Nanobody design review for a Pseudomonas gingeri DUF1934 protein

The target is a DUF1934 domain-containing protein from Pseudomonas gingeri. Its site spans several strands and adjoining loops, with hydrophobic side chains among charged ones.

Target sequence: MSDVKNSKYEKSAPKAEGIMHGVIENRFIVDEKNFRADSVFRDARGTRITGVMLEGGIRHSVSFTLGNEHLPPGEYEFPGDKIGNIYYMVVMPAFPELIYKAERAKLTIRENTSKPYISGDLIFDTETLDSFHYQVRINIFEITGED

Starting nanobody (VHH): EVQLQASGGGLVQAGGSLRLSCAASGRLSSNNIDAWFRQAPGKEREFVTAILVSDGSTSYTDSVKGRFTISRDNAKNTVYLEMNSLKPEDTAVYYCATIEFRPISPDAWIPLKMYWGQGTQVTVSS

Modelled complex:
């Protein structure tokens, strides 16, 4: 006899939804780009947080990873052992992704609860060794659910 | 250092054609992506098309597929955008750009430098 979890029980995990809003600044061009995520993602382990903005045929992503899902409210720095895999990524169709990895970052967690819900802000500077240098300032993220 | 100059814009009736050129002065490597972007009044700059210098692979945003063609003359260090079946919604300032990169895996690249040209106006009348 099957069984069936699908027929008796609804999946209870909600899709992640919320906001991630900020500014991406190129240090070599006197321009800033507003980043307003069209969708947000928090992986099933609850550790990877991503906002995605689709603009003009291009996917822009900002992502960071918590060292553990239950990281308490506070301020966390990268380099360090509490956060990592911090980047701004650009994807054009049919081409490999362009990745701007953080060299330094500060994450502020204001809330992180088991509902699940996480909120805070993030600032990071990407690699400084070349012409490509961004500062990414996520003024606010608020994300409910997991994917 | 690379300097880019876009040209070839103008006024054209809907259904017409234009060819844009972007000439690069200075040194490009085979590890470059040449691209066209556009910016309509009051809107954000958006991606149109790109070509990988090393092997000629191309990418197009959906709204221009089948109407626009990107190509490159390696000897002249010039990239072209051939625009056919133009629509009023194609009206914009068109910018060329080039991105120097370093591959880190078959599926990912790290950008090293990005250069932008000055724009050229394309106006499509109905």
């Amino acid at each position: 006899m099957s069984d069936v979890k699908n027929s008796k029980y609804e999946k209870s995990a909600p899709k992640a939804e919320g906001i991630m809003h900020g500014v991406i600044e190129n240090r070599f061009i006197v321009d800033e780009k507003n980043f307003r995520a069209d969708s947000v993602f928090r992986d099933a382990r609850g550790t990877r947080i991503t906002g995605v903005m689709l603009e003009g045929g291009i996917r822009h992503s900002v992502s960071f990873t918590l060292g553990n899902e239950h990281l308490p409210p506070g301020e966390y720095e990268f380099p360090g052992d509490k956060i990592g895999n911090i980047y701004y990524m650009v994807v054009m169709p049919a081409f490999p992704e362009l990745i701007y990895k953080a060299e330094r970052a500060k994450l502020t967690i204001r809330e992180n609860t088991s509902k699940p819900y996480i909120s805070g802000d993030l600032i990071f500077d990407t690699e400084t060794l070349d012409s490509f240098h961004y500062q990414v300032r996520i003024n606010i993220f608020e994300i409910t659910g997991e994917d | 250092e690379v300097q880019l100059q876009a040209s070839g814009g103008g006024l054209v009736q809907a259904g017409g054609s234009l060819r844009l050129s972007c000439a690069a002065s200075g040194r490009l490597s085979s590890n470059n992506i040449d691209a066209w972007f556009r910016q309509a009044p009051g809107k954000e700059r958006e991606f149109v098309t790109a070509i990988l210098v090393s092997d000629g692979s191309t990418s197009y945003t959906d709204s221009v597929k089948g109407r626009f063609t990107i190509s490159r003359d390696n000897a002249k260090n010039t990239v072209y955008l051939e625009m056919n079946s133009l629509k009023p919604e194609d009206t914009a300032v068109y910018y060329c750009a080039t991105i120097e990169f370093r591959p880190i895996s078959p599926d990912a690249w790290i950008p090293l430098k990005m250069y932008w040209g000055q724009g050229t106006q394309v106006t499509v009348s109905s």

All structures and outcomes here are computed predictions, with no experiment behind them. Numbering runs sequentially along each chain and follows no antibody scheme.

At the start, the binder's CDR2 gathers around target Phe95, while its Ile33 and Phe47 meet target Met92. CDR3 pairs its backbone with target Glu97 and Ile99 and covers target Leu98, Tyr100 and Phe132. Each candidate is made from the incumbent, the best design so far, and compared with it. Mutations carry forward only when a candidate becomes the incumbent.

S57I/I99Y changes binder Ser57 in CDR2, which grazes target Phe95, and binder Ile99 in CDR3, which lightly touches target Leu98 and Phe132. The candidate ranks lower. It yields no reliable pose, so crowding by the larger side chains is only a guess, and neither mutation can be singled out.

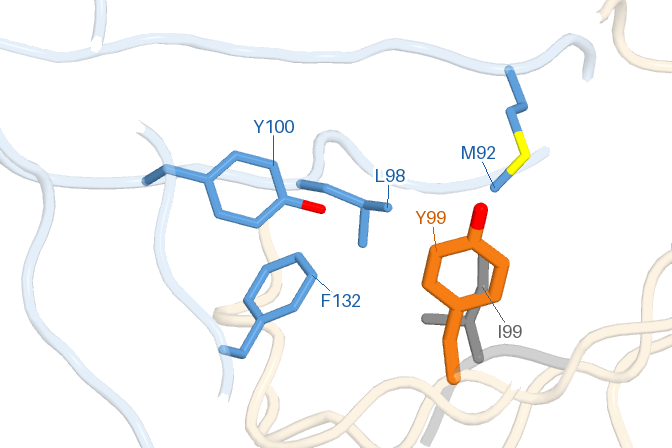
Binder I99Y, with the old side chain gray, the new one orange, and target Met92, Leu98, Tyr100 and Phe132 blue. In every panel, a dashed line is a polar contact in that particular model; the text counts only contacts that most of the models share.

P111E puts glutamate in place of a CDR3 proline resting on target Leu98, Tyr100 and Phe132. This is predicted to impair binding severely, and the complex cannot be placed with confidence. A carboxylate probably pays heavily for shedding water against this hydrophobic patch, and the loop also loses proline's rigidity.

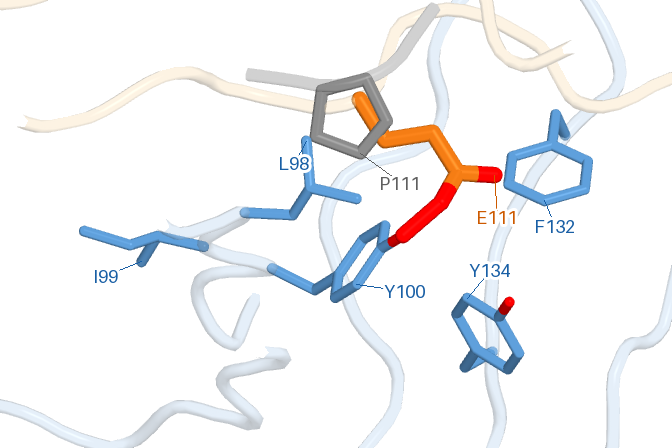
Binder P111E beside target Leu98, Tyr100, Phe132 and Tyr134.

L52A/I110V shortens CDR2 Leu52, which lies against target Phe95, and CDR3 Ile110, which just reaches target Ile99. The pair scores below the incumbent. No dependable pose emerges; less cover for target Phe95 is a plausible cause, though either mutation could be responsible.

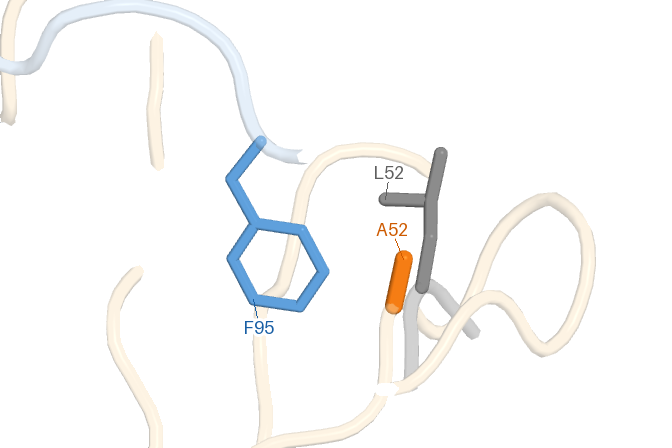
Binder L52A next to target Phe95.

T58A replaces a CDR2 threonine in marginal contact with target Ala94 and Phe95. It ranks lower, with an uncertain pose. Such faint contacts explain little, and the threonine may instead support the shape of CDR2.

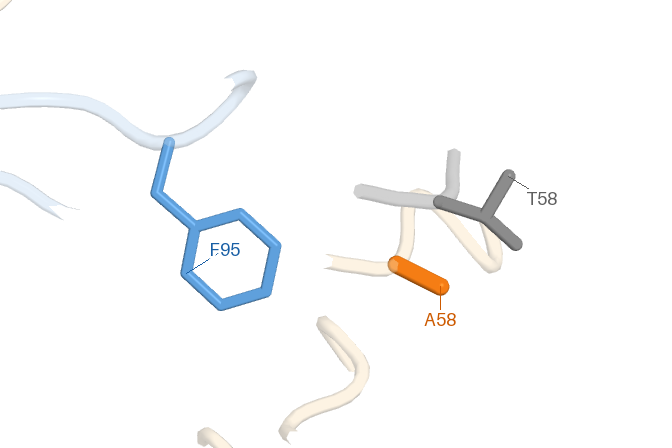
Binder T58A with target Phe95.

I110Q places a polar amide in CDR3, where isoleucine brushes target Ile99. The mutation is predicted to improve binding, and this candidate becomes the incumbent. Gln110 lies against target Leu129, and binder Phe47 gains contact with target Pro93. Glutamine's reach and polarity may suit a target loop where leucine sits among acidic residues.

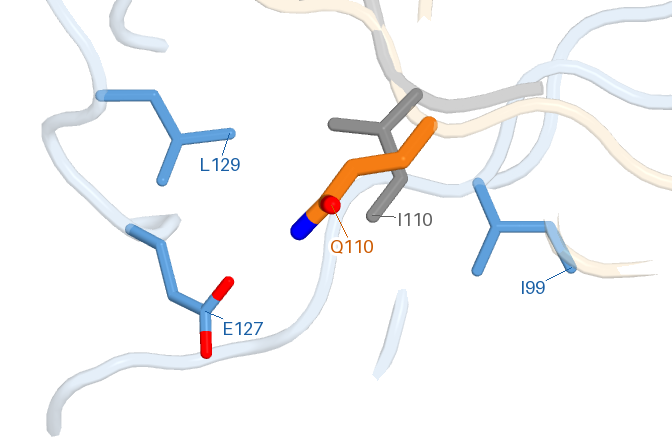
Binder I110Q among target Ile99, Glu127 and Leu129.

I33W/W109Y alters CDR1 Ile33, which contacts target Met92 and Phe95, and CDR3 Trp109, which covers target Pro96 and Leu98 while its backbone hydrogen-bonds to target Glu97 and Ile99. The result scores far below the incumbent and has no trustworthy pose. Tryptophan may be too bulky at 33, or tyrosine may fit poorly at 109; this pair cannot separate the two.

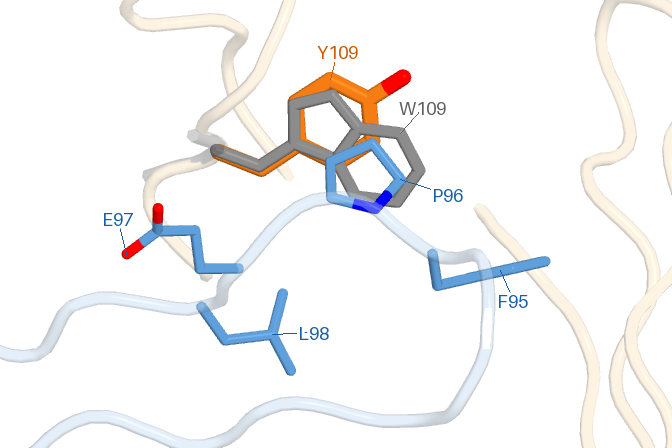
Binder W109Y near target Phe95, Pro96, Glu97 and Leu98.

F101Y/A108L changes two CDR3 residues: Phe101, with no persistent target contact, and Ala108, which sits on target Ile99. The candidate ranks higher and takes over as incumbent. Tyr101 still has no stable partner, but Leu108 spans target Glu97 and Ile99. Binder Ile33 trades target Phe95 for Leu98, while binder Leu52 picks up that phenylalanine. Leucine's broader cover of the strand is a likely contributor, although it is not tested alone.

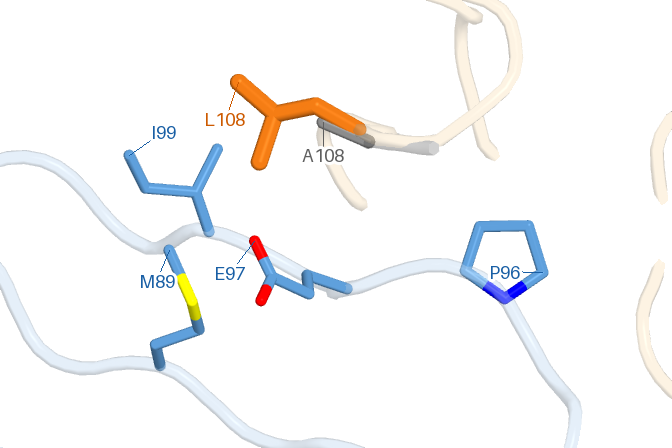
Binder A108L with target Met89, Pro96, Glu97 and Ile99.

W109Y now comes by itself, replacing the tryptophan over target Pro96 and Leu98. It scores below the incumbent. Tyrosine keeps those contacts and the backbone pairing, but Glu44 in the binder framework loses a hydrogen bond to target Asn34. The phenol may seat the loop differently, with effects felt across the interface.

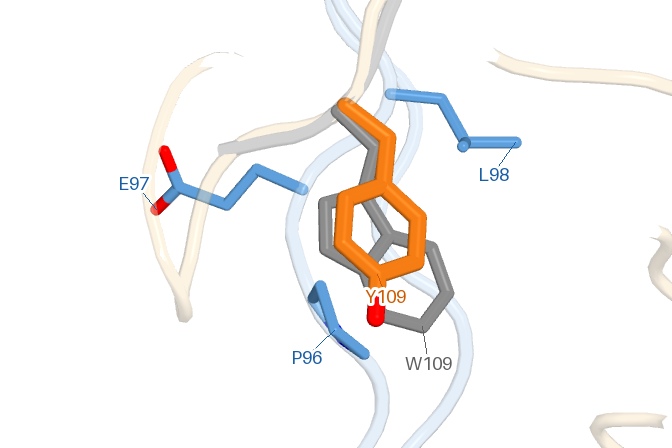
Binder W109Y against target Pro96, Glu97 and Leu98.

P111F/L112R replaces the CDR3 proline on target Leu98, Tyr100 and Phe132, along with a leucine that skims target Leu129, Asp130 and Phe132. The pair ranks far lower. Phe111 makes a backbone hydrogen bond to target Ile99 and meets target Tyr100 and Tyr134, but leaves proline's other partners, and Arg112 only grazes target Leu129. Binder Glu44 loses its bonds to target Asn34, and binder Lys113 leaves target Asp130. Taken with P111E, this suggests that proline's compact ring matters, though arginine may share the blame.

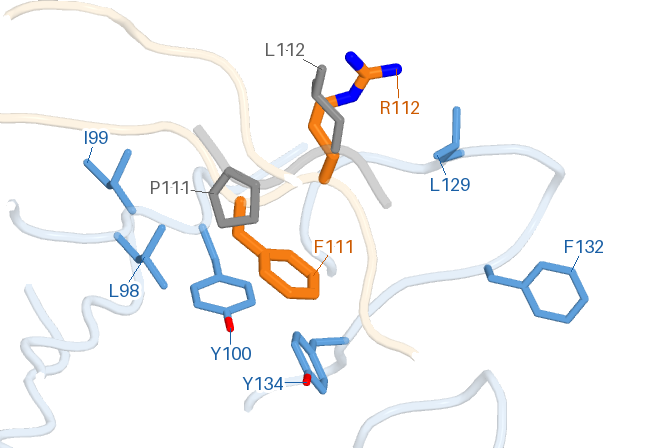
Binder P111F/L112R amid target Leu98, Ile99, Tyr100, Leu129, Phe132 and Tyr134.

S57Y enlarges the CDR2 serine at the fringe of target Phe95. The change is predicted to impair binding. Tyr57 contacts target Ala94 and Phe95 and hydrogen-bonds to the alanine's backbone, yet binder Glu44 gives up target Asn34 and presses against target Glu55. The local gain may shift the nanobody and push like charges together.

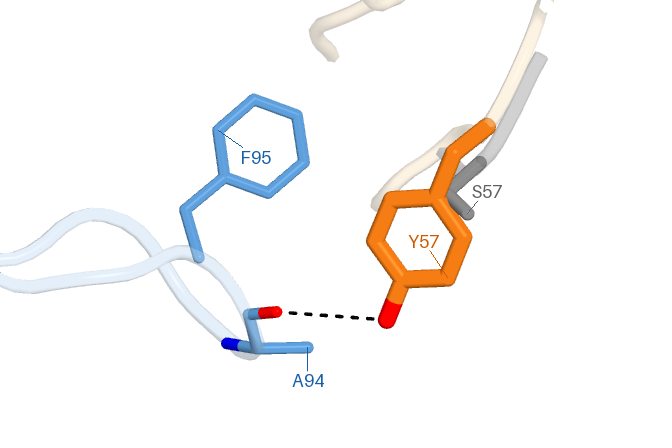
Binder S57Y beside target Ala94 and Phe95.

S57R/W109L changes that same serine by target Phe95 and the tryptophan covering target Pro96 and Leu98. It ranks about level with the incumbent, which stays. Arg57 reaches target Pro96, and Leu109 preserves tryptophan's packing partners and backbone bonds. An aromatic ring thus seems dispensable at 109, although opposing effects of the two mutations could be cancelling.

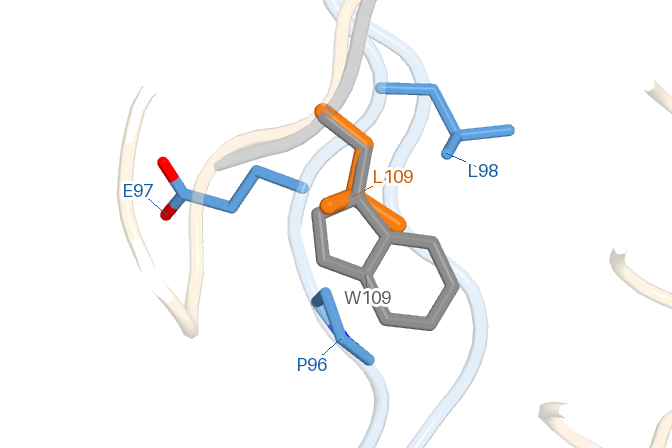
Binder W109L with target Pro96, Glu97 and Leu98.

I51L/T58V alters two CDR2 residues that hardly touch target Phe95. This candidate scores far below the incumbent. Both replacements remain peripheral; binder Phe47 loses target Pro93, while binder Ile33 gains target Phe95. These contacts do not account for so large a drop, which may originate within the nanobody's fold.

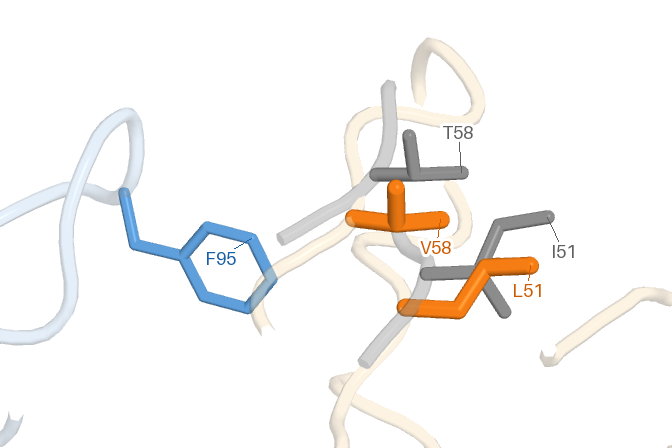
Binder I51L/T58V near target Phe95.

T58D/I104V changes the same threonine bordering target Phe95, plus CDR3 Ile104, in slight contact with target Ile99 and Lys101. Predicted binding is greatly impaired. Asp58 stays marginal, and Val104 has no lasting target contact. Every substitution tried at 58 removes the hydroxyl and appears in a lower-ranked candidate, hinting at a structural role, though only T58A isolates the position.

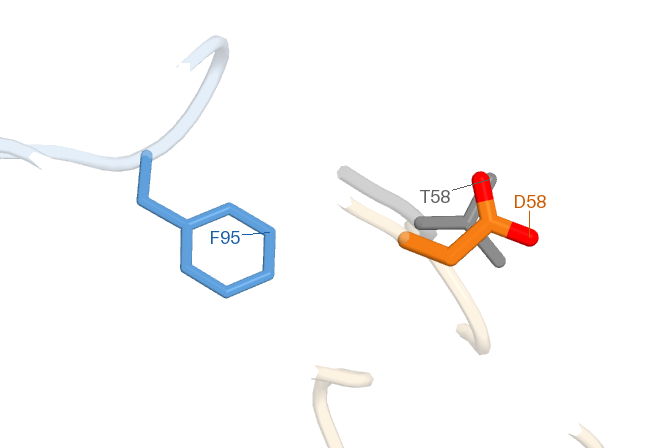
Binder T58D alongside target Phe95.

N32Y/W109L replaces CDR1 Asn32, which has no regular target partner, and the tryptophan on target Pro96 and Leu98. It ranks higher and is carried forward as the incumbent. Leu109 retains the packing and backbone pairing, while Tyr32 makes no consistent contact. Binder Leu52 gains target Pro96, binder Ile33 regains target Phe95, and binder Asp62 forms a backbone hydrogen bond with target Gly56. In exchange, binder Glu44 loses a salt bridge to target Lys33, and binder Phe47 leaves target Pro93. Leucine may let the surfaces settle together, but given the level result of S57R/W109L, Tyr32 may also help indirectly.

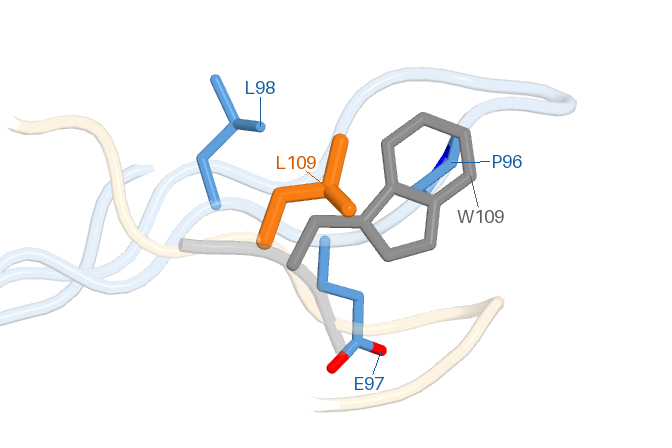
Binder W109L over target Pro96, Glu97 and Leu98.

S57G/L109M removes the serine side chain near target Ala94 and Phe95 and exchanges the leucine on target Pro96 and Leu98. The candidate ranks far lower. Met109 keeps leucine's contacts, but binder Glu44 loses its bonds to target Asn34, and binder Gln110 replaces Glu100 against target Leu129. Both new residues are more flexible, which could make the bound shape costlier to hold.

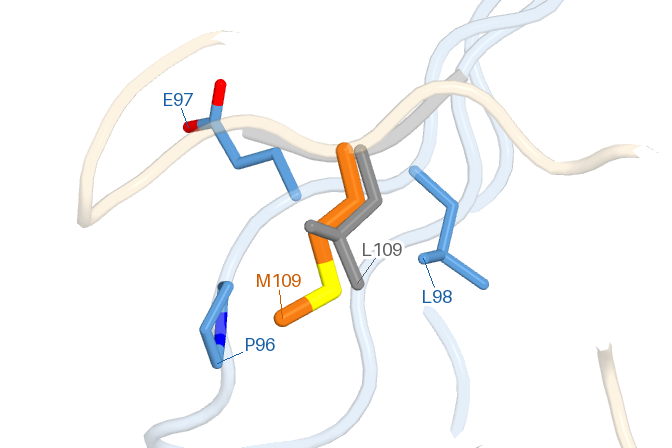
Binder L109M by target Pro96, Glu97 and Leu98.

L109S puts a small polar residue where leucine covers target Pro96 and Leu98. It is predicted to impair binding sharply. The backbone bonds at 109 survive, but its side-chain packing disappears, as do hydrogen bonds from binder Ser59 to target Pro93 and binder Asp62 to target Gly56. Backbone pairing apparently needs hydrophobic cover beside it.

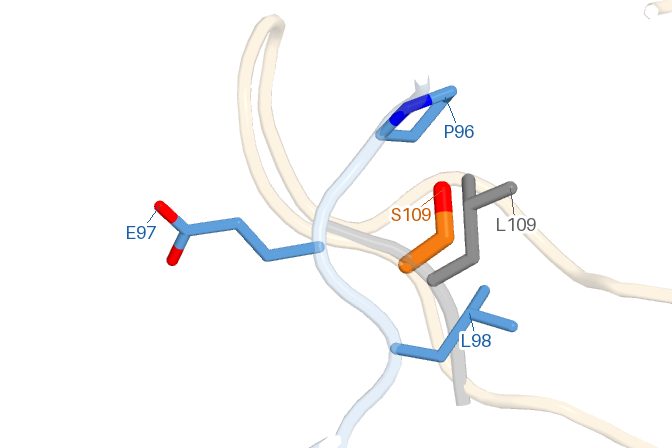
Binder L109S facing target Pro96, Glu97 and Leu98.

D107G removes the side chain of a CDR3 aspartate whose backbone bonds to target Glu97. It scores far below the incumbent. That bond persists, but hydrogen bonds from binder Glu44 and Asp62 to target Asn34 and Gly56, respectively, are lost. Glycine may loosen the loop where it enters the paired segment.

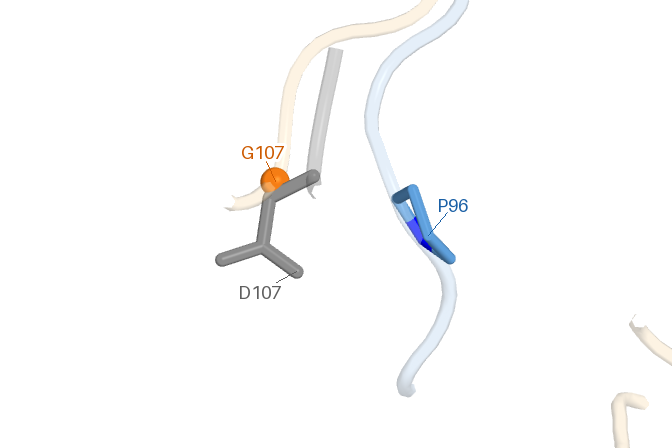
Binder D107G near target Pro96.

L108V/L109Y changes adjacent CDR3 leucines, the first on target Glu97 and Ile99, the second on target Pro96 and Leu98. The pair ranks much lower. Val108 reaches only target Ile99, while Tyr109 keeps the existing contacts. Binder Ile33 shifts from target Leu98 to Met92, and binder Glu44 from target Asn34 to Lys33. Reduced cover at 108 may compound the poor fit suggested earlier for tyrosine.

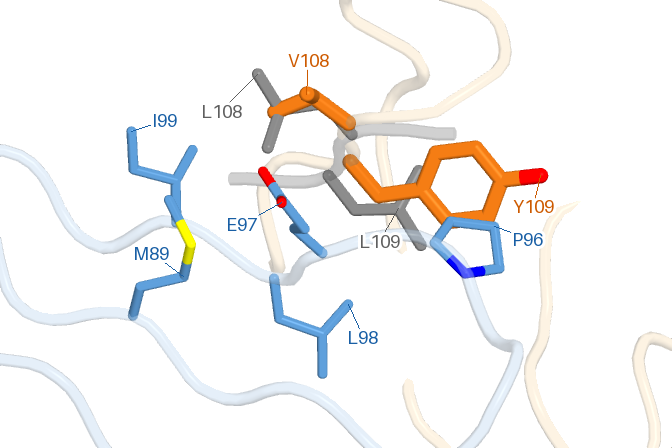
Binder L108V/L109Y with target Met89, Pro96, Glu97, Leu98 and Ile99.

The best design overall is N32Y/F101Y/A108L/W109L/I110Q, which ranks far higher than the start and has a confidently predicted interface.

Final sequence: EVQLQASGGGLVQAGGSLRLSCAASGRLSSNYIDAWFRQAPGKEREFVTAILVSDGSTSYTDSVKGRFTISRDNAKNTVYLEMNSLKPEDTAVYYCATIEYRPISPDLLQPLKMYWGQGTQVTVSS

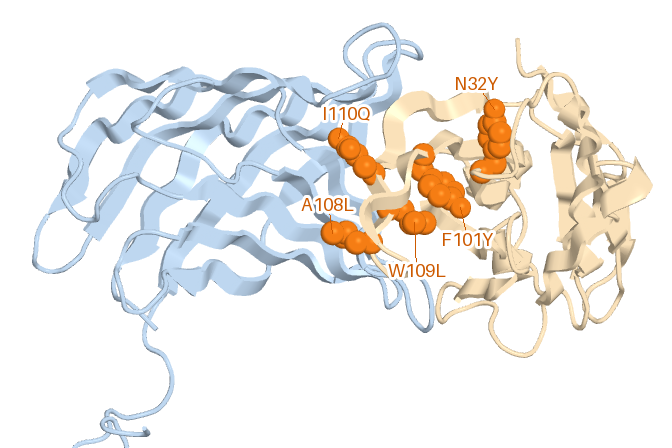
The whole final complex, with the target pale blue, the binder pale orange and side chains that differ from the start as orange spheres.

The predictions favor a binder whose residues 107 to 109 pair through their backbone with the target strand at Glu97 and Ile99, with nonpolar side chains covering it. The preferred combination keeps Asp107, has leucine at 108 and 109, and holds Pro111 against target Leu98 and Tyr100. The target's acidic loop suits polar partners: in the final model, binder Gln110 hydrogen-bonds to target Glu127, binder Arg102 and Lys113 form salt bridges with target Glu127 and Asp130, respectively, and binder Leu112 pairs its backbone with target Leu129.

Around target Phe95, the favored design keeps aliphatic or small side chains at binder Ile33, Ala50, Leu52 and Ser59, with Ser57 and Thr58 at the margin. The framework also takes part, with Phe47 on target Ile58 and Met92, Asp62 at target Gly56, and Glu44 bonded to target Asn34, a link that several lower-ranked candidates lose.

The predictions argue against glycine at binder position 107, serine or tyrosine at 109, tyrosine at 57, and the replacements tried for Pro111 and Thr58. They also favor judging each mutation across the whole interface, since a new local contact can come with the loss of distant ones.